# Fitting an antibody to the flagellar assembly factor FliW

This site on FliW from Carboxydothermus hydrogenoformans mixes acidic, basic and hydrophobic side chains across its loops and strands. An antibody Fv has to cover that uneven surface while compensating for the water it displaces from polar groups.

Target sequence: MFILRLFSPAFGEIEADESQIFSFPEGLPGFSHLKKFLLIRHRDNSPFFFLIAIDEPEIYFILIEPSRLLADYHVELSCEQQGLLHLSEETPVLSLNIVRIPPEAKEMIINLKAPVVFNLQEKIARQIILDADYPVRYPIPLSKVKEKADAGTK

Starting design: VH: QVQLQQSGPGLVKPSQTLSLTCAISGDSVSSREAAWNWIRQSPSRGLEWLGRTYYVNNWRNDYAESVKSRITINPDTSKNQFSLQLNSVTPEDTAVYYCARDLYMTISYYGAFDIWGQGTMVTVSS VL: DIQMTQSPSSLSASVGDRVTITCRTSQRINSYLHWYQQKPGKAPKLLIYGVSTLQSGVPSRFSGSGSGTDFTLTISSLQPEDFATYYCQQSDTFGQGTKVEIK

Predicted complex (target, then binder):
Amino acid sequence: MFILRLFSPAFGEIEADESQIFSFPEGLPGFSHLKKFLLIRHRDNSPFFFLIAIDEPEIYFILIEPSRLLADYHVELSCEQQGLLHLSEETPVLSLNIVRIPPEAKEMIINLKAPVVFNLQEKIARQIILDADYPVRYPIPLSKVKEKADAGTK
Amino acid sequence: QVQLQQSGPGLVKPSQTLSLTCAISGDSVSSREAAWNWIRQSPSRGLEWLGRTYYVNNWRNDYAESVKSRITINPDTSKNQFSLQLNSVTPEDTAVYYCARDLYMTISYYGAFDIWGQGTMVTVSS
Amino acid sequence: DIQMTQSPSSLSASVGDRVTITCRTSQRINSYLHWYQQKPGKAPKLLIYGVSTLQSGVPSRFSGSGSGTDFTLTISSLQPEDFATYYCQQSDTFGQGTKVEIK
């Protein structure tokens, strides 16, 4: 069993195993030097995840699984993009979107144009700019996130 | 609304340090949603990004490779501004210098400069 | 490093013309492509971000499209206030500009 331990100012002491670690071969735009991230679900059954830079754990992103909130949103990758992620038709994939929750706001802003796509088999991931015309800033009330999460548990 | 107001001298002698300041109104330099950039424009190089400062749980800087040995960008939270210092200037550093906001740092790897300062013409000449 | 080349470098057009400006990258970008308008003596103004999203206050005659290595800014019916220089940008790199002049 391989256990990673790190300290993050936002999360304190974190222990995670190898299955939660993803390689970002190109890093992220604006953070191209950050090649490894830890992916943690916020809570059981939460649509929220945290993506934490292993080498600089003060840097993190909040992600959401959009399929639980947006039925008509779908991620279509080009052949080139699928190749960069080593995807075949049977590869298990997770697609999450970065969100911003402004201080004291009742809304969150989702980047639907550029999901972070995870190859769950090879543990590689990339932020992909979709060809489809999705908005970079999509506001949604936090109350709707809560309603969808509660409905899912019922 | 958000405005950026630049200040600093327009004439600098070769080998000296170019020093500019950008004051922010309507937003905070410590906003976790923004990065604060310096960009310059000259006839020979066009628009050229120089670097940025931003706050994501701590202060960070990214600098263009072409200037990273000579550049420093500092935030000043008490005055709600950020500065540019470029050391050892030559006539090739003659340009119009702009400060600019890049919104969406924490939501996306995005890099659009939505608000610009008015520009400062800096001439490097003896 | 990714090079960005705009075509044409300059063009002449009449009011009412459809104008198309192309930005080509040296390789597929994994970043957003943005468009700016700049008039003499003024700072650039963001027109379109994320390839195709119109910035607030920008007229609907402006549109952006493209993917991979080829991106386009279109002005569907050129107006007198649209004579300016236009720049594409991604990450920390700008195109060389396209000057749109009155014919």

Every structure and binding outcome here is computed rather than measured. Binder residues are marked HC for heavy chain or LC for light chain, and all others belong to FliW. Numbering is sequential along each chain.

## Heavy-chain loops at the margins

Candidate 1 combines HC Y104Q and LC G50S. HC Tyr104 has no steady target contact, and LC Gly50 only grazes Lys113 and Val136. Should this candidate bind worse than the starting design?

Prediction: Yes, far worse. No reliable pose emerges, so contacts cannot explain the loss, and neither mutation can be blamed alone.

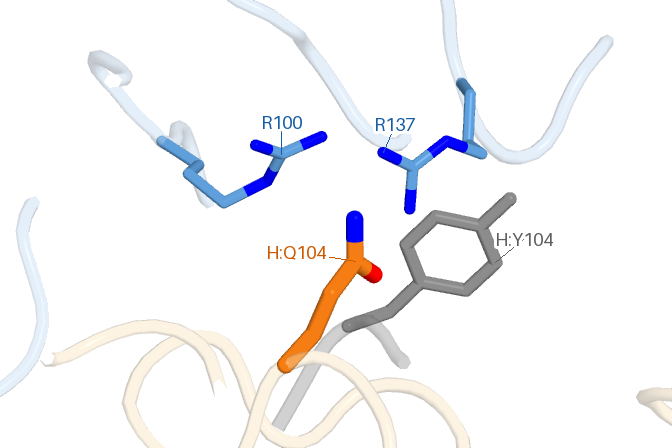
HC Y104Q is shown with target Arg100 and Arg137, with the old side chain gray, the new one orange and target residues blue. Dashes in these pictures mark polar contacts in a single prediction; the text goes by what most predictions agree on, which may be fewer bonds.

Candidate 2 makes HC R52L in CDR-H2, replacing an arginine with no lasting hold on FliW. Is it a stronger binder than the starting design?

Prediction: No, far weaker, and its placement is again uncertain. The arginine may support the shape of the binding loops.

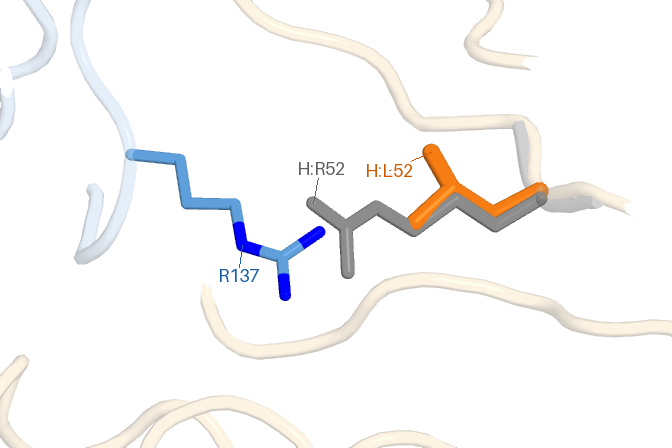
HC R52L is shown with target Arg137, the old binder overlaid on the new pose.

Candidate 3 makes HC Y109L in CDR-H3, where the tyrosine also lacks a steady partner. How does it stack up against the starting design?

Prediction: Behind it. The leucine rests against Val136, but LC Tyr32 loses that same residue, and light-chain links to Asp131 and Asp133 disappear. The new contact seems to come at the light chain's expense, and the starting design stays.

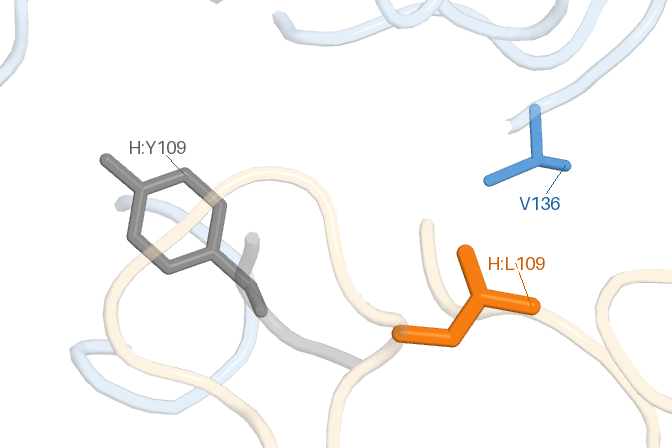
HC Y109L is shown with target Val136, the old binder overlaid on the new pose.

## CDR-H2, CDR-L2 and the middle of CDR-H3

Candidate 4 pairs HC V56R with LC G50A. HC Val56 lies against Ile59, while LC Gly50 brushes Lys113 and Val136. Should the pair bind worse than the starting design?

Prediction: No, it should bind better, and both mutations carry forward. HC Arg56 meets Phe31, and LC Ala50 packs against Val136. Arginine can lie along an aromatic ring, and a methyl group suits valine, so either could contribute.

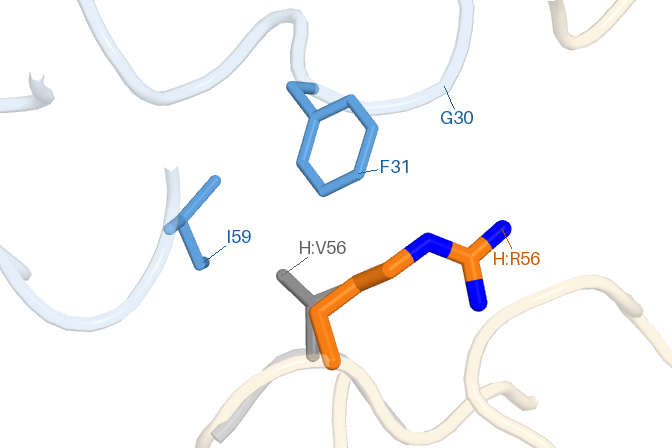
HC V56R is shown in overlay with target Gly30, Phe31 and Ile59.

Candidate 5 adds HC M105D and LC A50L. HC Met105 now just reaches Arg137, and LC Ala50 contacts Val136. Is this a stronger binder than the best design so far?

Prediction: No, far weaker. HC Asp105 forms salt bridges with Arg100 and Arg137, and LC Leu50 touches Ile129 and Val136. However, the pose shifts and CDR-H2 loses contacts with Phe31 and Glu58. Leucine may be too bulky or aspartate too short, and the pair cannot separate these explanations.

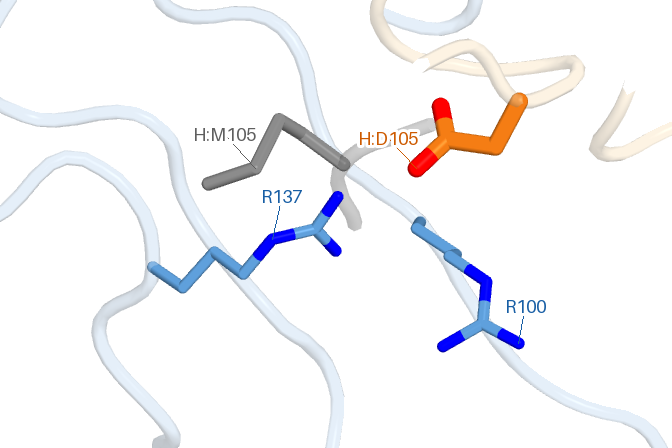
HC M105D is shown in overlay with target Arg100 and Arg137.

Candidate 6 combines HC M105W and HC T106Y. The methionine skims Arg137 and the threonine skims Arg100. How does it compare with the best design so far?

Prediction: Roughly level, so candidate 4 stays. In a shifted pose, HC Trp105 covers Val99, Arg100, Ile109 and Arg137, while HC Tyr106 meets Ile62 and Arg100. The cost of accommodating the rings may offset their packing.

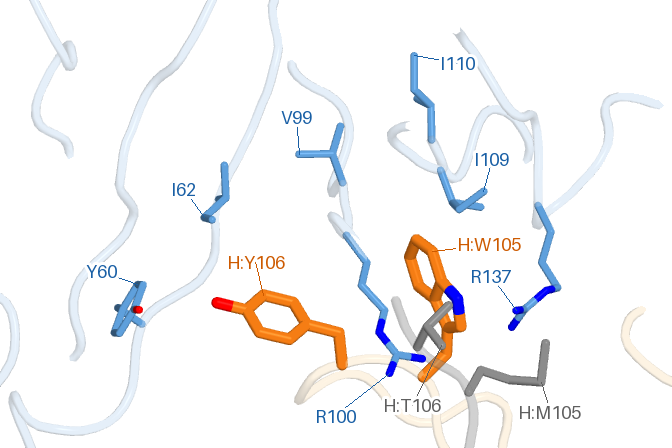
HC M105W and HC T106Y are shown with target residues including Ile62, Val99, Arg100, Ile109 and Arg137.

Candidate 7 joins HC T106Y to the framework mutation LC Y49I. The old residues lightly touch Arg100 and Val136, respectively. Should it bind worse than the best design so far?

Prediction: Yes, worse. HC Tyr106 packs against Arg100 and hydrogen-bonds to Arg137, but LC Ile49 finds no steady partner and LC Ala50 loses Val136. Poorer coverage of that valine is a possible cause, though neither mutation is isolated.

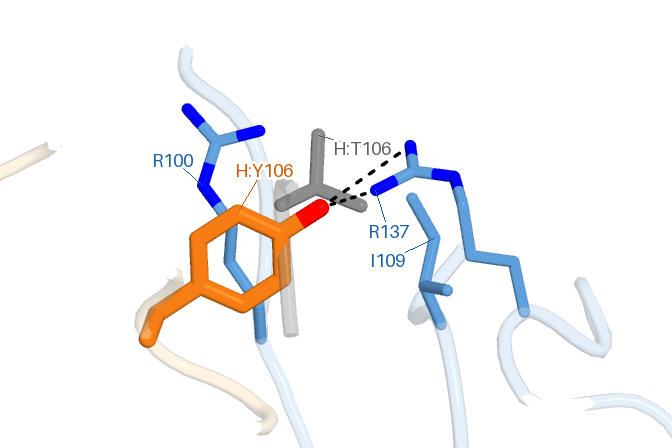
HC T106Y is shown in overlay with target Arg100, Ile109 and Arg137.

Candidate 8 combines HC M105E and HC I107W. The methionine grazes Arg137, and the isoleucine leans on Arg100. Is it a stronger binder than the best design so far?

Prediction: Yes, stronger, and both mutations carry forward. HC Glu105 forms salt bridges with Arg100 and Arg137 as HC Glu33 gives up its bridge to Arg100. HC Trp107 settles against Phe61. Charge pairing and aromatic packing are both plausible contributors.

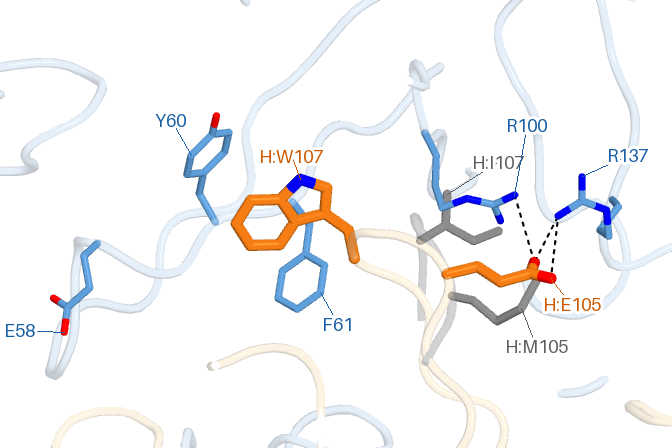
HC M105E and HC I107W are shown in overlay with target Glu58, Tyr60, Phe61, Arg100 and Arg137.

## The heavy chain beside charged target residues

Candidate 9 makes HC N57A in CDR-H2. The asparagine lies against Glu56 and hydrogen-bonds to it through its own backbone. How does alanine stack up against the best design so far?

Prediction: Roughly level, and it is not kept. Alanine preserves both interactions, suggesting that the side-chain amide adds little here.

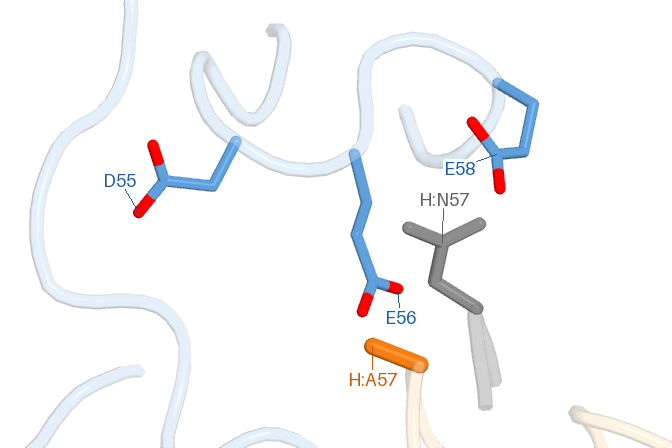
HC N57A is shown with target Asp55, Glu56 and Glu58.

Candidate 10 makes HC E105Y, replacing the glutamate paired with Arg100 and Arg137. Should it bind worse than the best design so far?

Prediction: No, about the same, and glutamate stays. Tyrosine packs against both arginines and hydrogen-bonds to Arg100. Its ring and hydroxyl may compensate for the missing salt bridges, so a negative charge appears optional.

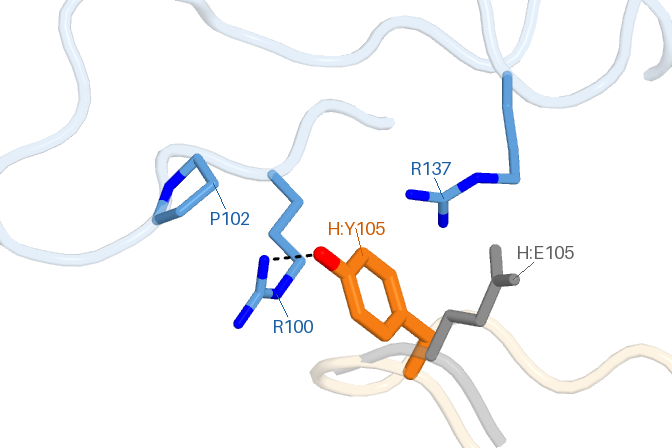
HC E105Y is shown with target Arg100, Pro102 and Arg137.

Candidate 11 makes HC N57T, again replacing the asparagine beside Glu56. Is it a stronger binder than the best design so far?

Prediction: Yes, stronger, and the mutation carries forward. Threonine keeps the packing on Glu56 and hydrogen-bonds to both Glu56 and Glu58. Its short hydroxyl side chain probably fits this acidic loop better than an amide or methyl. Elsewhere, HC Tyr109 gains Phe31 while HC Trp107 leaves Phe61.

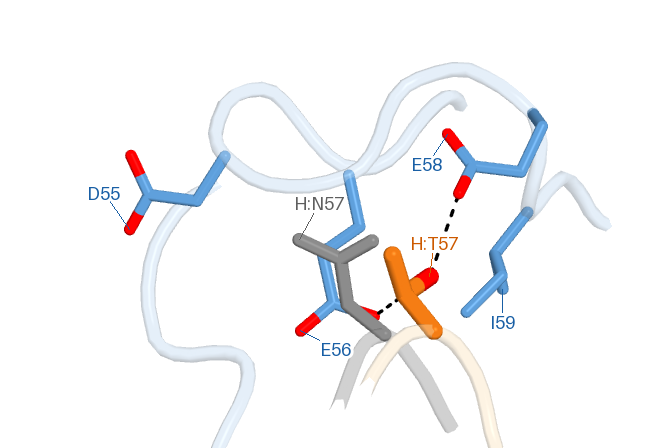
HC N57T is shown with target Asp55, Glu56, Glu58 and Ile59.

## The light-chain face

Candidate 12 makes LC N30L in CDR-L1, where asparagine hydrogen-bonds to the backbone of Gln127 and Ile129. How does it compare with the best design so far?

Prediction: Roughly level, and asparagine stays. Leucine reaches Leu84, and that hydrophobic contact may balance the loss of the hydrogen bonds and of the salt bridge from LC Arg28 to Glu80.

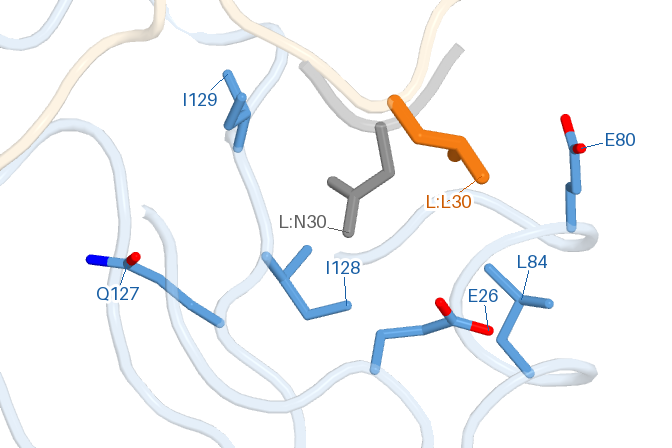
LC N30L is shown with target residues including Glu80, Leu84, Gln127 and Ile129.

Candidate 13 makes LC Y49D, replacing a framework tyrosine in faint contact with Val136 and Arg137. Is it a stronger binder than the best design so far?

Prediction: No, far weaker. Aspartate gains a salt bridge to Arg137, but HC Arg56 loses Gly30 and Phe31. The ring may help seat the antibody, which would also fit the result with isoleucine in candidate 7.

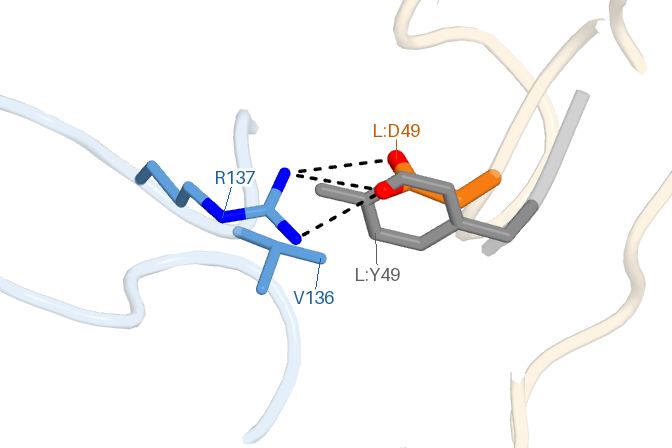
LC Y49D is shown with target Val136 and Arg137.

Candidate 14 combines HC E105W and LC Y32V. The glutamate bridges Arg100 and Arg137, while the tyrosine hydrogen-bonds to Asn111 and nestles against Ala114, Ile129 and Val136. Does it bind more strongly than the best design so far?

Prediction: No, far more weakly, with no dependable pose to inspect. Tryptophan at HC 105 is tolerated in candidate 6, so losing LC Tyr32 is the likelier cause, although the backgrounds differ and that mutation is never tested alone.

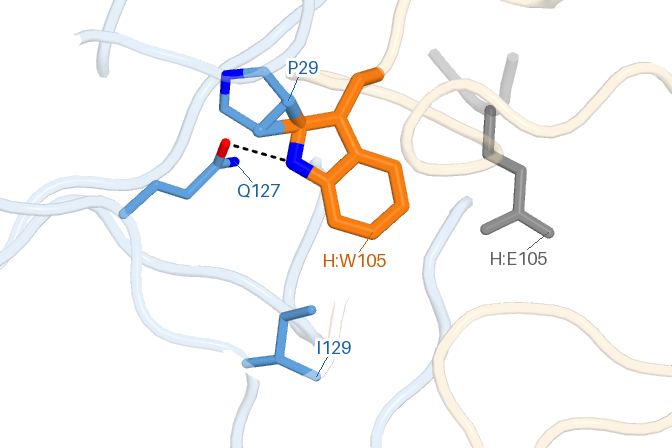
HC E105W is shown in overlay with target Pro29, Gln127 and Ile129.

## The whole interface

The best design overall is candidate 11, which is predicted to bind far better than the start. It carries HC V56R, N57T, M105E and I107W, together with LC G50A.

Final design: VH: QVQLQQSGPGLVKPSQTLSLTCAISGDSVSSREAAWNWIRQSPSRGLEWLGRTYYRTNWRNDYAESVKSRITINPDTSKNQFSLQLNSVTPEDTAVYYCARDLYETWSYYGAFDIWGQGTMVTVSS VL: DIQMTQSPSSLSASVGDRVTITCRTSQRINSYLHWYQQKPGKAPKLLIYAVSTLQSGVPSRFSGSGSGTDFTLTISSLQPEDFATYYCQQSDTFGQGTKVEIK

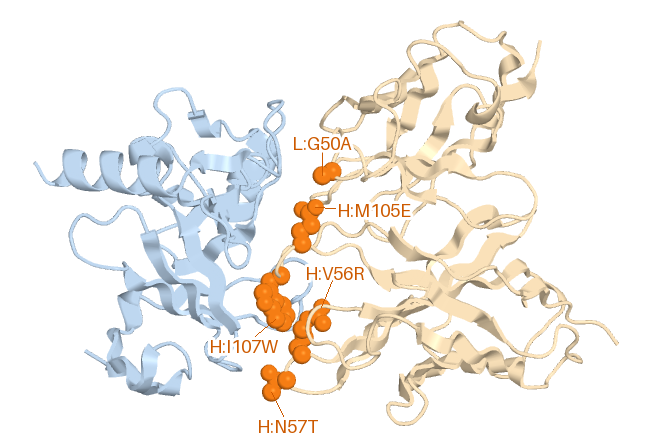
The final complex shows FliW in pale blue and the binder in pale orange, with side chains that differ from the start as orange spheres.

On the heavy chain, the predictions favor threonine at HC 57 facing Glu56 and Glu58, the only gain traced to a single mutation. HC 105 suits a partner for Arg100 and Arg137, either glutamate or tyrosine. HC Arg56, HC Trp107 and HC Tyr109 supply broad side chains around Phe31.

On the light chain, the favored arrangement places aromatic LC Tyr32 and small LC Ala50 against Val136, with basic LC Arg28 pairing with Glu80 and Asp131. LC 30 accepts asparagine or leucine.

The predictions argue against leucine at HC 52 or HC 109 and aspartate at LC 49. Paired mutations also cast doubt on replacing HC Tyr104 or LC Tyr32, and on going larger than alanine at LC 50. A residue with little direct contact can still matter, and a new salt bridge is no guarantee of better predicted binding when the rest of the interface loses its fit.